# Interface edits in a nanobody designed against VapC

Target, the tRNA(fMet)-specific endonuclease VapC from Aurantimicrobium: MGYLFDTNILIHLDRHGDMKLAERIQDVLPSSGISAIAVMEMYYGVARSTRVETNLVKTQSLLSIIPIFEFTAADAYETGMLRAELARAGTPVGPFDVCIAGQARARKLTLVTANSREFERVPGLKVENWLVS

Starting nanobody: EVQLLESGGGEVQPGGSLRLSCAASGFTLSDRDNSWYRQAPGKQREWVSVITRNGATYYAESVKGRFTISRDNAKNTLYLQMSSLRAEDTAVYYCTSNPNILILLLNGDGYWGQGTLVTVKP

The site on VapC is mostly helical. Its hydrophobic part includes target Leu13, Met19, Ala22, Ile25, Ile65 and Ile66, and is covered largely by the binder's CDR3 loop, from Pro99 to Leu106. Binder Trp47 (framework) and Tyr58 (CDR2) also rest on target Ile65. Among the polar contacts, binder Asp33 (CDR1) and Asn100 hydrogen-bond to target Gln26, and binder Gln44 to target Thr54.

All structures and changes in binding described here are computational predictions, untested by experiment. Numbering is sequential along each chain and follows no antibody scheme. Residues belong to the binder unless marked as the target's. Each mutant is built on and compared with the current lead, initially the starting nanobody.

## 1. R53S and L102M

Arg53 in CDR2 only grazes target Glu23 and Gln26, while Leu102 in CDR3 sits against target Leu13, Ala22, Ile25 and Ile66. When R53S and L102M are applied, predicted binding weakens sharply. The mutant has no reliable modelled placement. Flexible methionine may fit the hydrophobic patch less well than leucine, but the effects of the two edits cannot be separated.

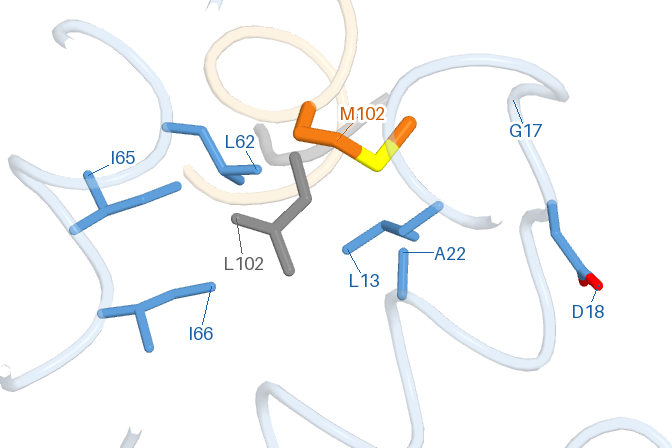
L102M, with the old side chain gray, the new one orange, and target residues including Leu13, Ala22, Ile65 and Ile66 blue. Only one of the repeated predictions is pictured each time, with dashes for its possible hydrogen bonds; some don't hold up in repeat predictions, and the text doesn't count them.

## 2. D33N

D33N replaces the carboxylate that hydrogen-bonds to target Gln26 with a neutral amide. Predicted binding by this mutant trails far behind that of the current lead. Its bound arrangement is uncertain. Since the side chains are nearly equal in size, the charge or the stronger hydrogen-bond acceptance of aspartate probably matters.

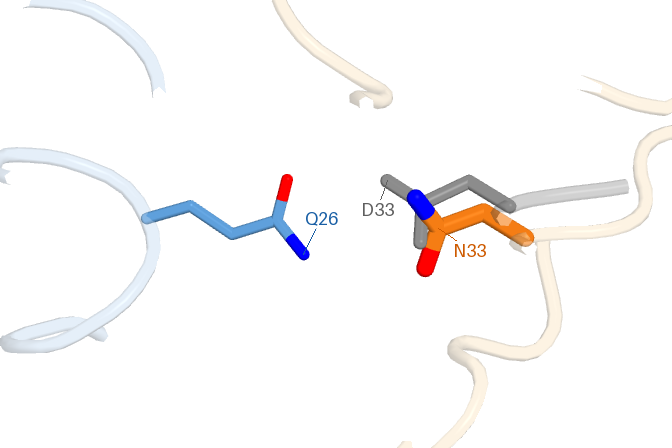
D33N beside target Gln26.

## 3. R53N and N107S

Arg53 lies at the edge of target Glu23 and Gln26, and Asn107 in CDR3 has no stable partner on the target. Given R53N and N107S, computed binding drops steeply. No dependable complex emerges, and the sparse contacts of the old residues do not explain so large a loss.

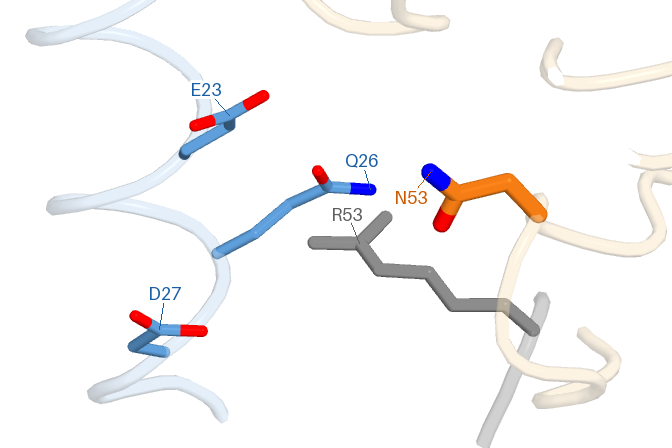
R53N near target Glu23, Gln26 and Asp27.

## 4. L105I

Leu105 in CDR3 lies against target Ser61 and Ile65. The outcome of L105I is a predicted gain in binding, and this mutant becomes the current lead. Ile105 keeps the contact with target Ser61 and gives up target Ile65, which binder Leu102 now touches. Moving the side-chain branch closer to the backbone may let the neighbouring hydrophobic residues settle better on the helix.

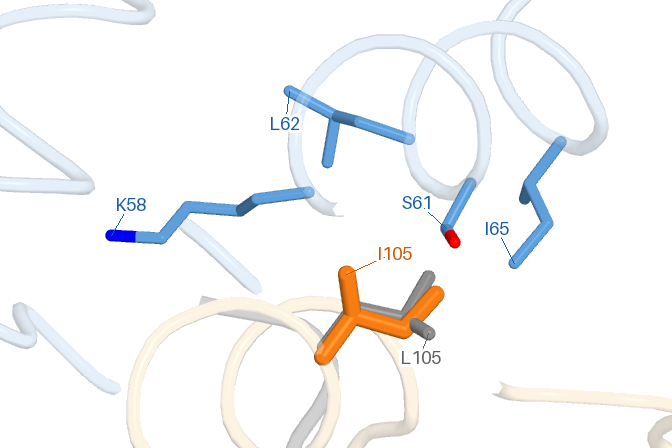
L105I with target Lys58, Ser61, Leu62 and Ile65.

## 5. Y58W and P99F

Tyr58 rests on target Ile65, and Pro99 on target Met19. With Y58W and P99F applied, binding is expected to weaken, so the lead is unchanged. Trp58 and Phe99 touch the same partners as before, and the contacts offer no clear cause. The larger rings may add bulk without useful packing, or CDR3 may miss the rigidity of proline.

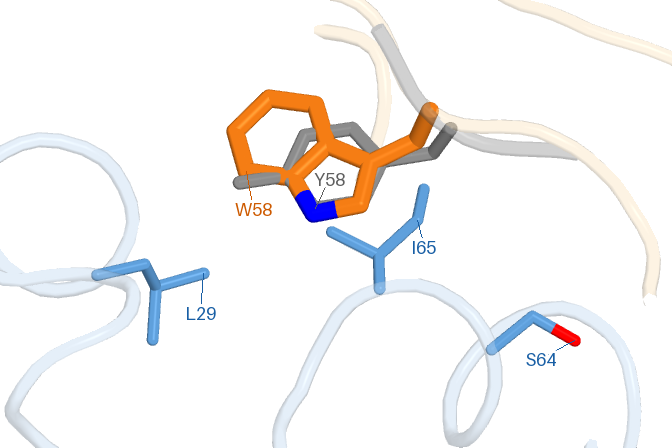
Y58W with target Leu29, Ser64 and Ile65.

## 6. Y59L and L102H

Tyr59 in CDR2 brushes target Ser64, while Leu102 nestles among target Leu13, Ile25, Leu62 and Ile65. Modelled binding by the Y59L and L102H mutant falls far short of the current lead's. The binder cannot be placed with confidence. A polar imidazole in such hydrophobic surroundings is a plausible cause, although Y59L may contribute.

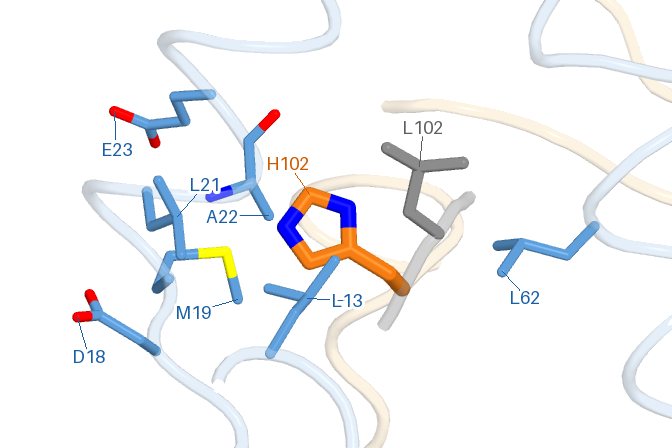
L102H, superimposed on the current lead's pose, with target residues including Leu13, Met19, Ala22 and Leu62.

## 7. I103V

Ile103 in CDR3 covers target Gly17, Met19 and Ala22. Given I103V, predicted binding drops sharply. Val103 retains only target Met19, and neighbouring Leu102 loses target Leu13. Valine is just one carbon smaller, which suggests that the full reach of isoleucine is needed to fill this surface and seat the loop.

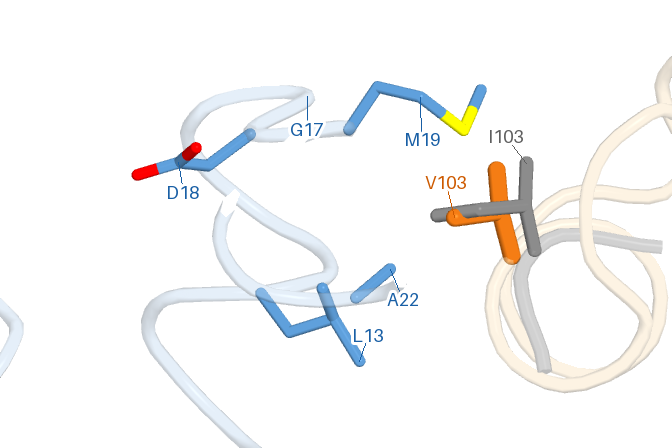
I103V with target Leu13, Gly17, Asp18, Met19 and Ala22.

## 8. R53K and I101V

Arg53 makes only glancing contact with target Glu23, Gln26 and Asp27, and Ile101 in CDR3 leans on target Ile65. The predicted outcome of R53K with I101V is a gain in binding, and both edits pass into the current lead.

Lys53 forms a salt bridge with target Glu23 and a hydrogen bond to target Gln26, while Val101 still meets target Ile65. Elsewhere, Ile103 gains target Leu13, and Asn100 loses its hydrogen bond to target Gln26. Lysine's compact ammonium group may suit this polar patch better than arginine's broad guanidinium, though neither edit is tested alone.

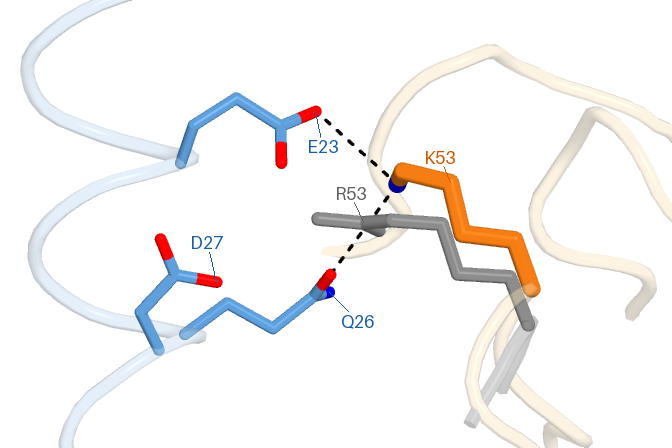
R53K with target Glu23, Gln26 and Asp27.

## 9. N98H and N107H

Neither Asn98 nor Asn107, both in CDR3, holds a lasting contact with the target. When N98H and N107H are applied, binding is predicted to strengthen, and the mutant becomes the current lead. His107 hydrogen-bonds to the backbone of target Asp14, whereas His98 merely skims target Met19. Ile105 and Leu106 both lose contact with target Leu62. Histidine at 107 may reach a backbone group that asparagine cannot, but the gain belongs to the pair of edits.

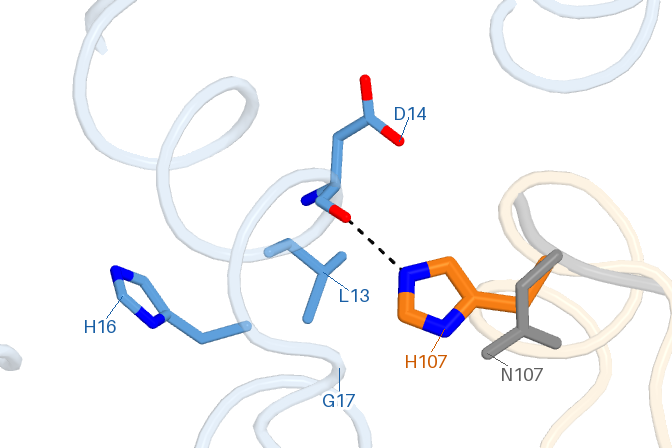
N107H with target Leu13, Asp14, His16 and Gly17.

## 10. L106R

Leu106 in CDR3 lies against target Leu13 and Asp14, and its backbone hydrogen-bonds to target Lys58. Computed binding by the L106R mutant trails that of the current lead by a wide margin.

Arg106 forms a salt bridge with target Asp14, and both touches and hydrogen-bonds to target Asp14 and Arg15, the bonds going to their backbone. Leu102 gains target Ala22, and Ile105 gains target Leu62. However, position 106 loses target Leu13 and Lys58, and Lys53 loses its bond to target Gln26. The new polar contacts probably fail to repay these losses and the cost of stripping water from a charge.

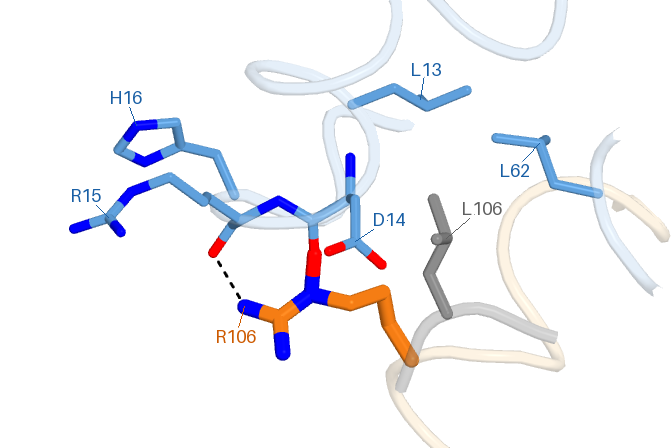
L106R with target Leu13, Asp14, Arg15, His16 and Leu62.

## 11. N100Y and I105Y

In the current lead, Asn100 touches target Ala22 and hydrogen-bonds to its backbone, and the bond to target Gln26 is present again. Ile105 rests on target Lys58 and Ser61. Given N100Y and I105Y, modelled binding falls steeply. No trustworthy binding geometry is obtained. Either ring could crowd the closely fitted loop, and tyrosine is unlikely to reproduce the hydrogen bonds of Asn100.

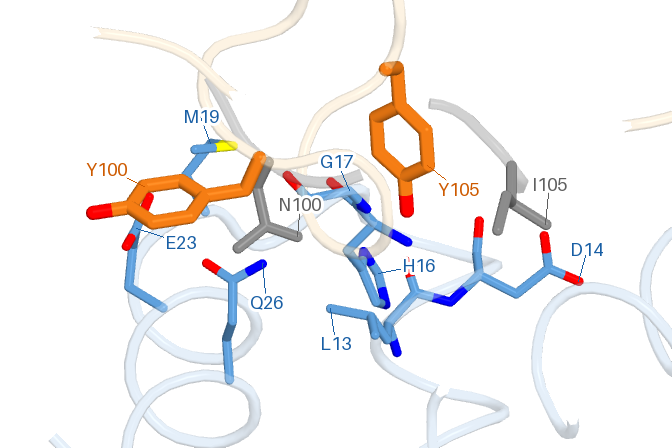
N100Y and I105Y, superimposed on the current lead's pose, with target residues including Leu13, Asp14, Met19, Glu23 and Gln26.

## 12. N34D and H98N

Asn34 in CDR1 has no persistent target contact, and His98 only brushes target Met19. The outcome of N34D with H98N is no real change in predicted binding, and the current lead is kept. Asp34 likewise has no partner, Asn98 still brushes target Met19, and His107 gains contact with target Gly17. Unless the edits offset each other, His98 adds little, which points to His107 as the more useful histidine of mutant 9.

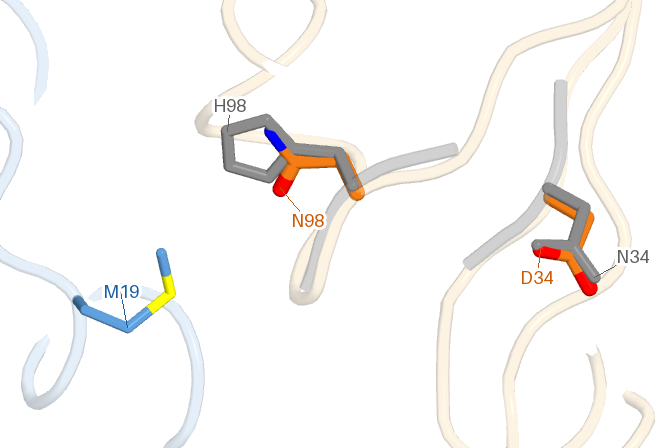
H98N and N34D, shown with target Met19.

## 13. K53R and H107N

Lys53 pairs with target Glu23 and Gln26, and His107 with the backbone of target Asp14. When K53R and H107N restore the starting residues, binding is expected to weaken greatly. Arg53 only grazes target Glu23, Gln26 and Asp27, and Asn107 has no stable partner. The missing salt bridge and hydrogen bonds likely account for the loss, in unknown shares. In the model, a positive charge at 53 does not by itself secure the salt bridge.

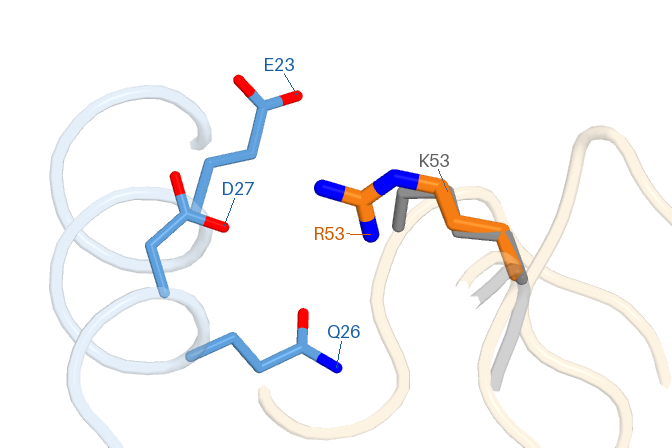
K53R with target Glu23, Gln26 and Asp27.

## 14. P99F and H107N

Pro99 sits on target Met19, and His107 bonds to the backbone of target Asp14. Predicted binding by the P99F and H107N mutant lies far below that of the current lead. Phe99 still meets target Met19, but Asn107 makes no replacement hydrogen bond. Each edit also appears in an earlier unfavorable pair, so the lost bond and the lost proline are both plausible causes.

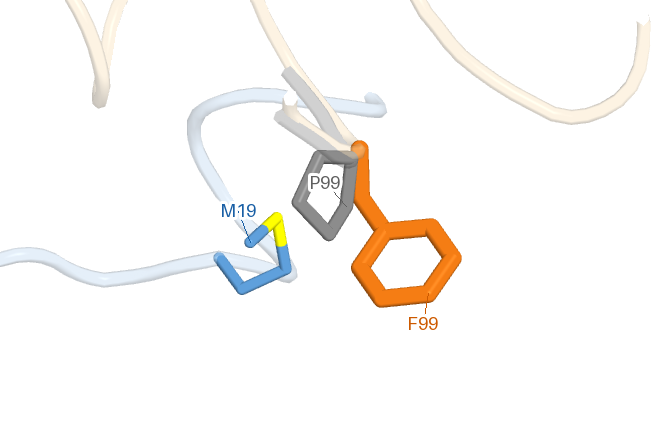
P99F beside target Met19.

## 15. Y59S and I105S

Tyr59 lightly touches target Ser64, and Ile105 lies along target Lys58 and Ser61. Given Y59S and I105S, computed binding drops heavily. Ser59 keeps the light touch, while Ser105 retains only target Ser61. Gln44 loses its bond to target Thr54, Trp47 loses target Ser61, and Tyr58 shifts from target Ile65 to target Leu29. Removing bulk at one or both positions may unsettle the binder along this helix.

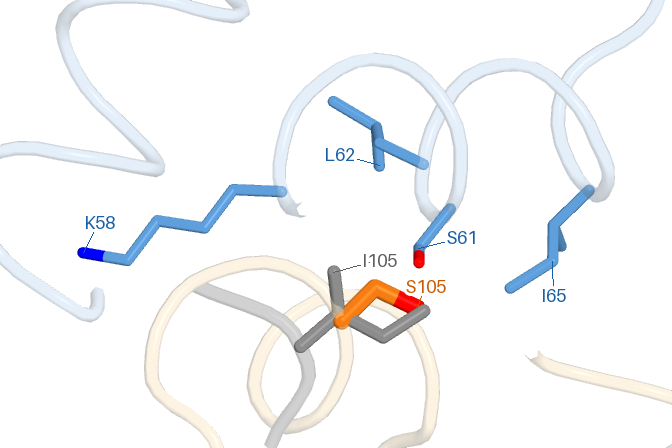
I105S with target Lys58, Ser61, Leu62 and Ile65.

## 16. D33N and K53N

Asp33 and Lys53 both hydrogen-bond to target Gln26, and Lys53 also bridges to target Glu23. The outcome of D33N with K53N is a large predicted loss of binding. Asn33 scarcely reaches target Gln26, and Asn53 has no lasting contact. Val101 picks up packing and a backbone hydrogen bond with target Gln26, and His98 settles on target Met19. Meanwhile, Gln44 loses its bond to target Thr54, Trp47 loses target Ile65, and Leu102 loses target Leu62. The charged residues therefore seem to help position the whole binder.

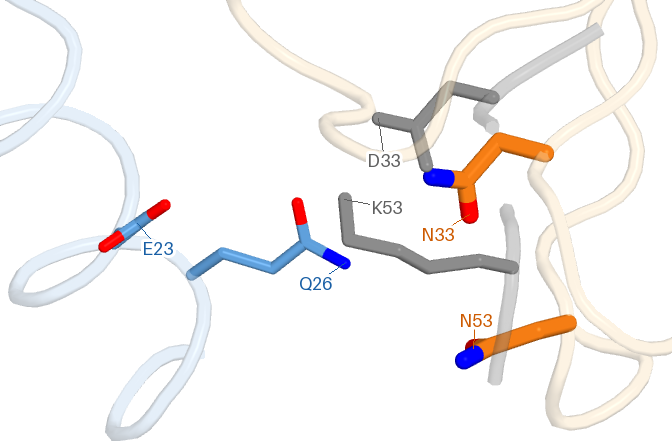
K53N and D33N with target Glu23 and Gln26.

## Final design and preferences of the site

The best design is mutant 9, which carries R53K, N98H, I101V, L105I and N107H. It is predicted to bind far better than the starting nanobody, and its interface is modelled with confidence.

Final sequence: EVQLLESGGGEVQPGGSLRLSCAASGFTLSDRDNSWYRQAPGKQREWVSVITKNGATYYAESVKGRFTISRDNAKNTLYLQMSSLRAEDTAVYYCTSHPNVLILILHGDGYWGQGTLVTVKP

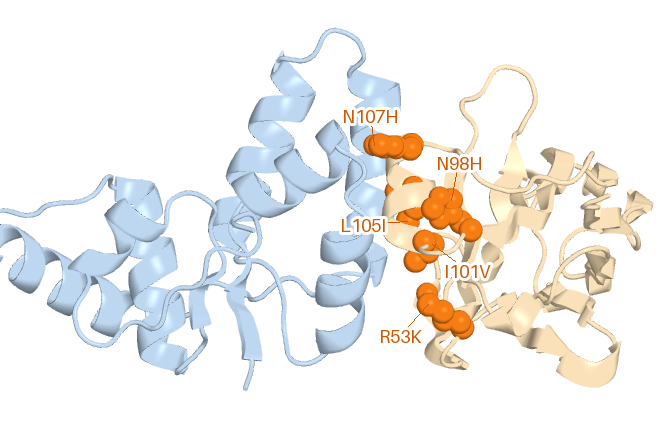
The whole final complex, with the target pale blue, the binder pale orange, and side chains that differ from the start as orange spheres.

The predictions favor closely fitted aliphatic side chains over the hydrophobic patch around target Leu13 and Ile65: leucine at 102 and 106, and isoleucine at 103 and 105. Valine is accommodated at 101, and Trp47, Tyr58 and Pro99 complete the packing. Around this patch, the favored design presents Asp33 and Asn100 to target Gln26, Lys53 to target Glu23 and Gln26, His107 to the backbone of target Asp14, and Gln44 to target Thr54. Positions 34 and 98 appear more tolerant.

Single edits argue most directly against neutralizing Asp33, shortening Ile103 or placing arginine at 106. Paired edits, with less certainty about the cause, disfavor replacing Leu102 or Lys53, returning 107 to asparagine, putting aromatic rings at 99, 100 or 105, and shrinking 59 and 105 to serine. Overall, the predictions favor new polar contacts that leave the packing on the hydrophobic patch largely intact.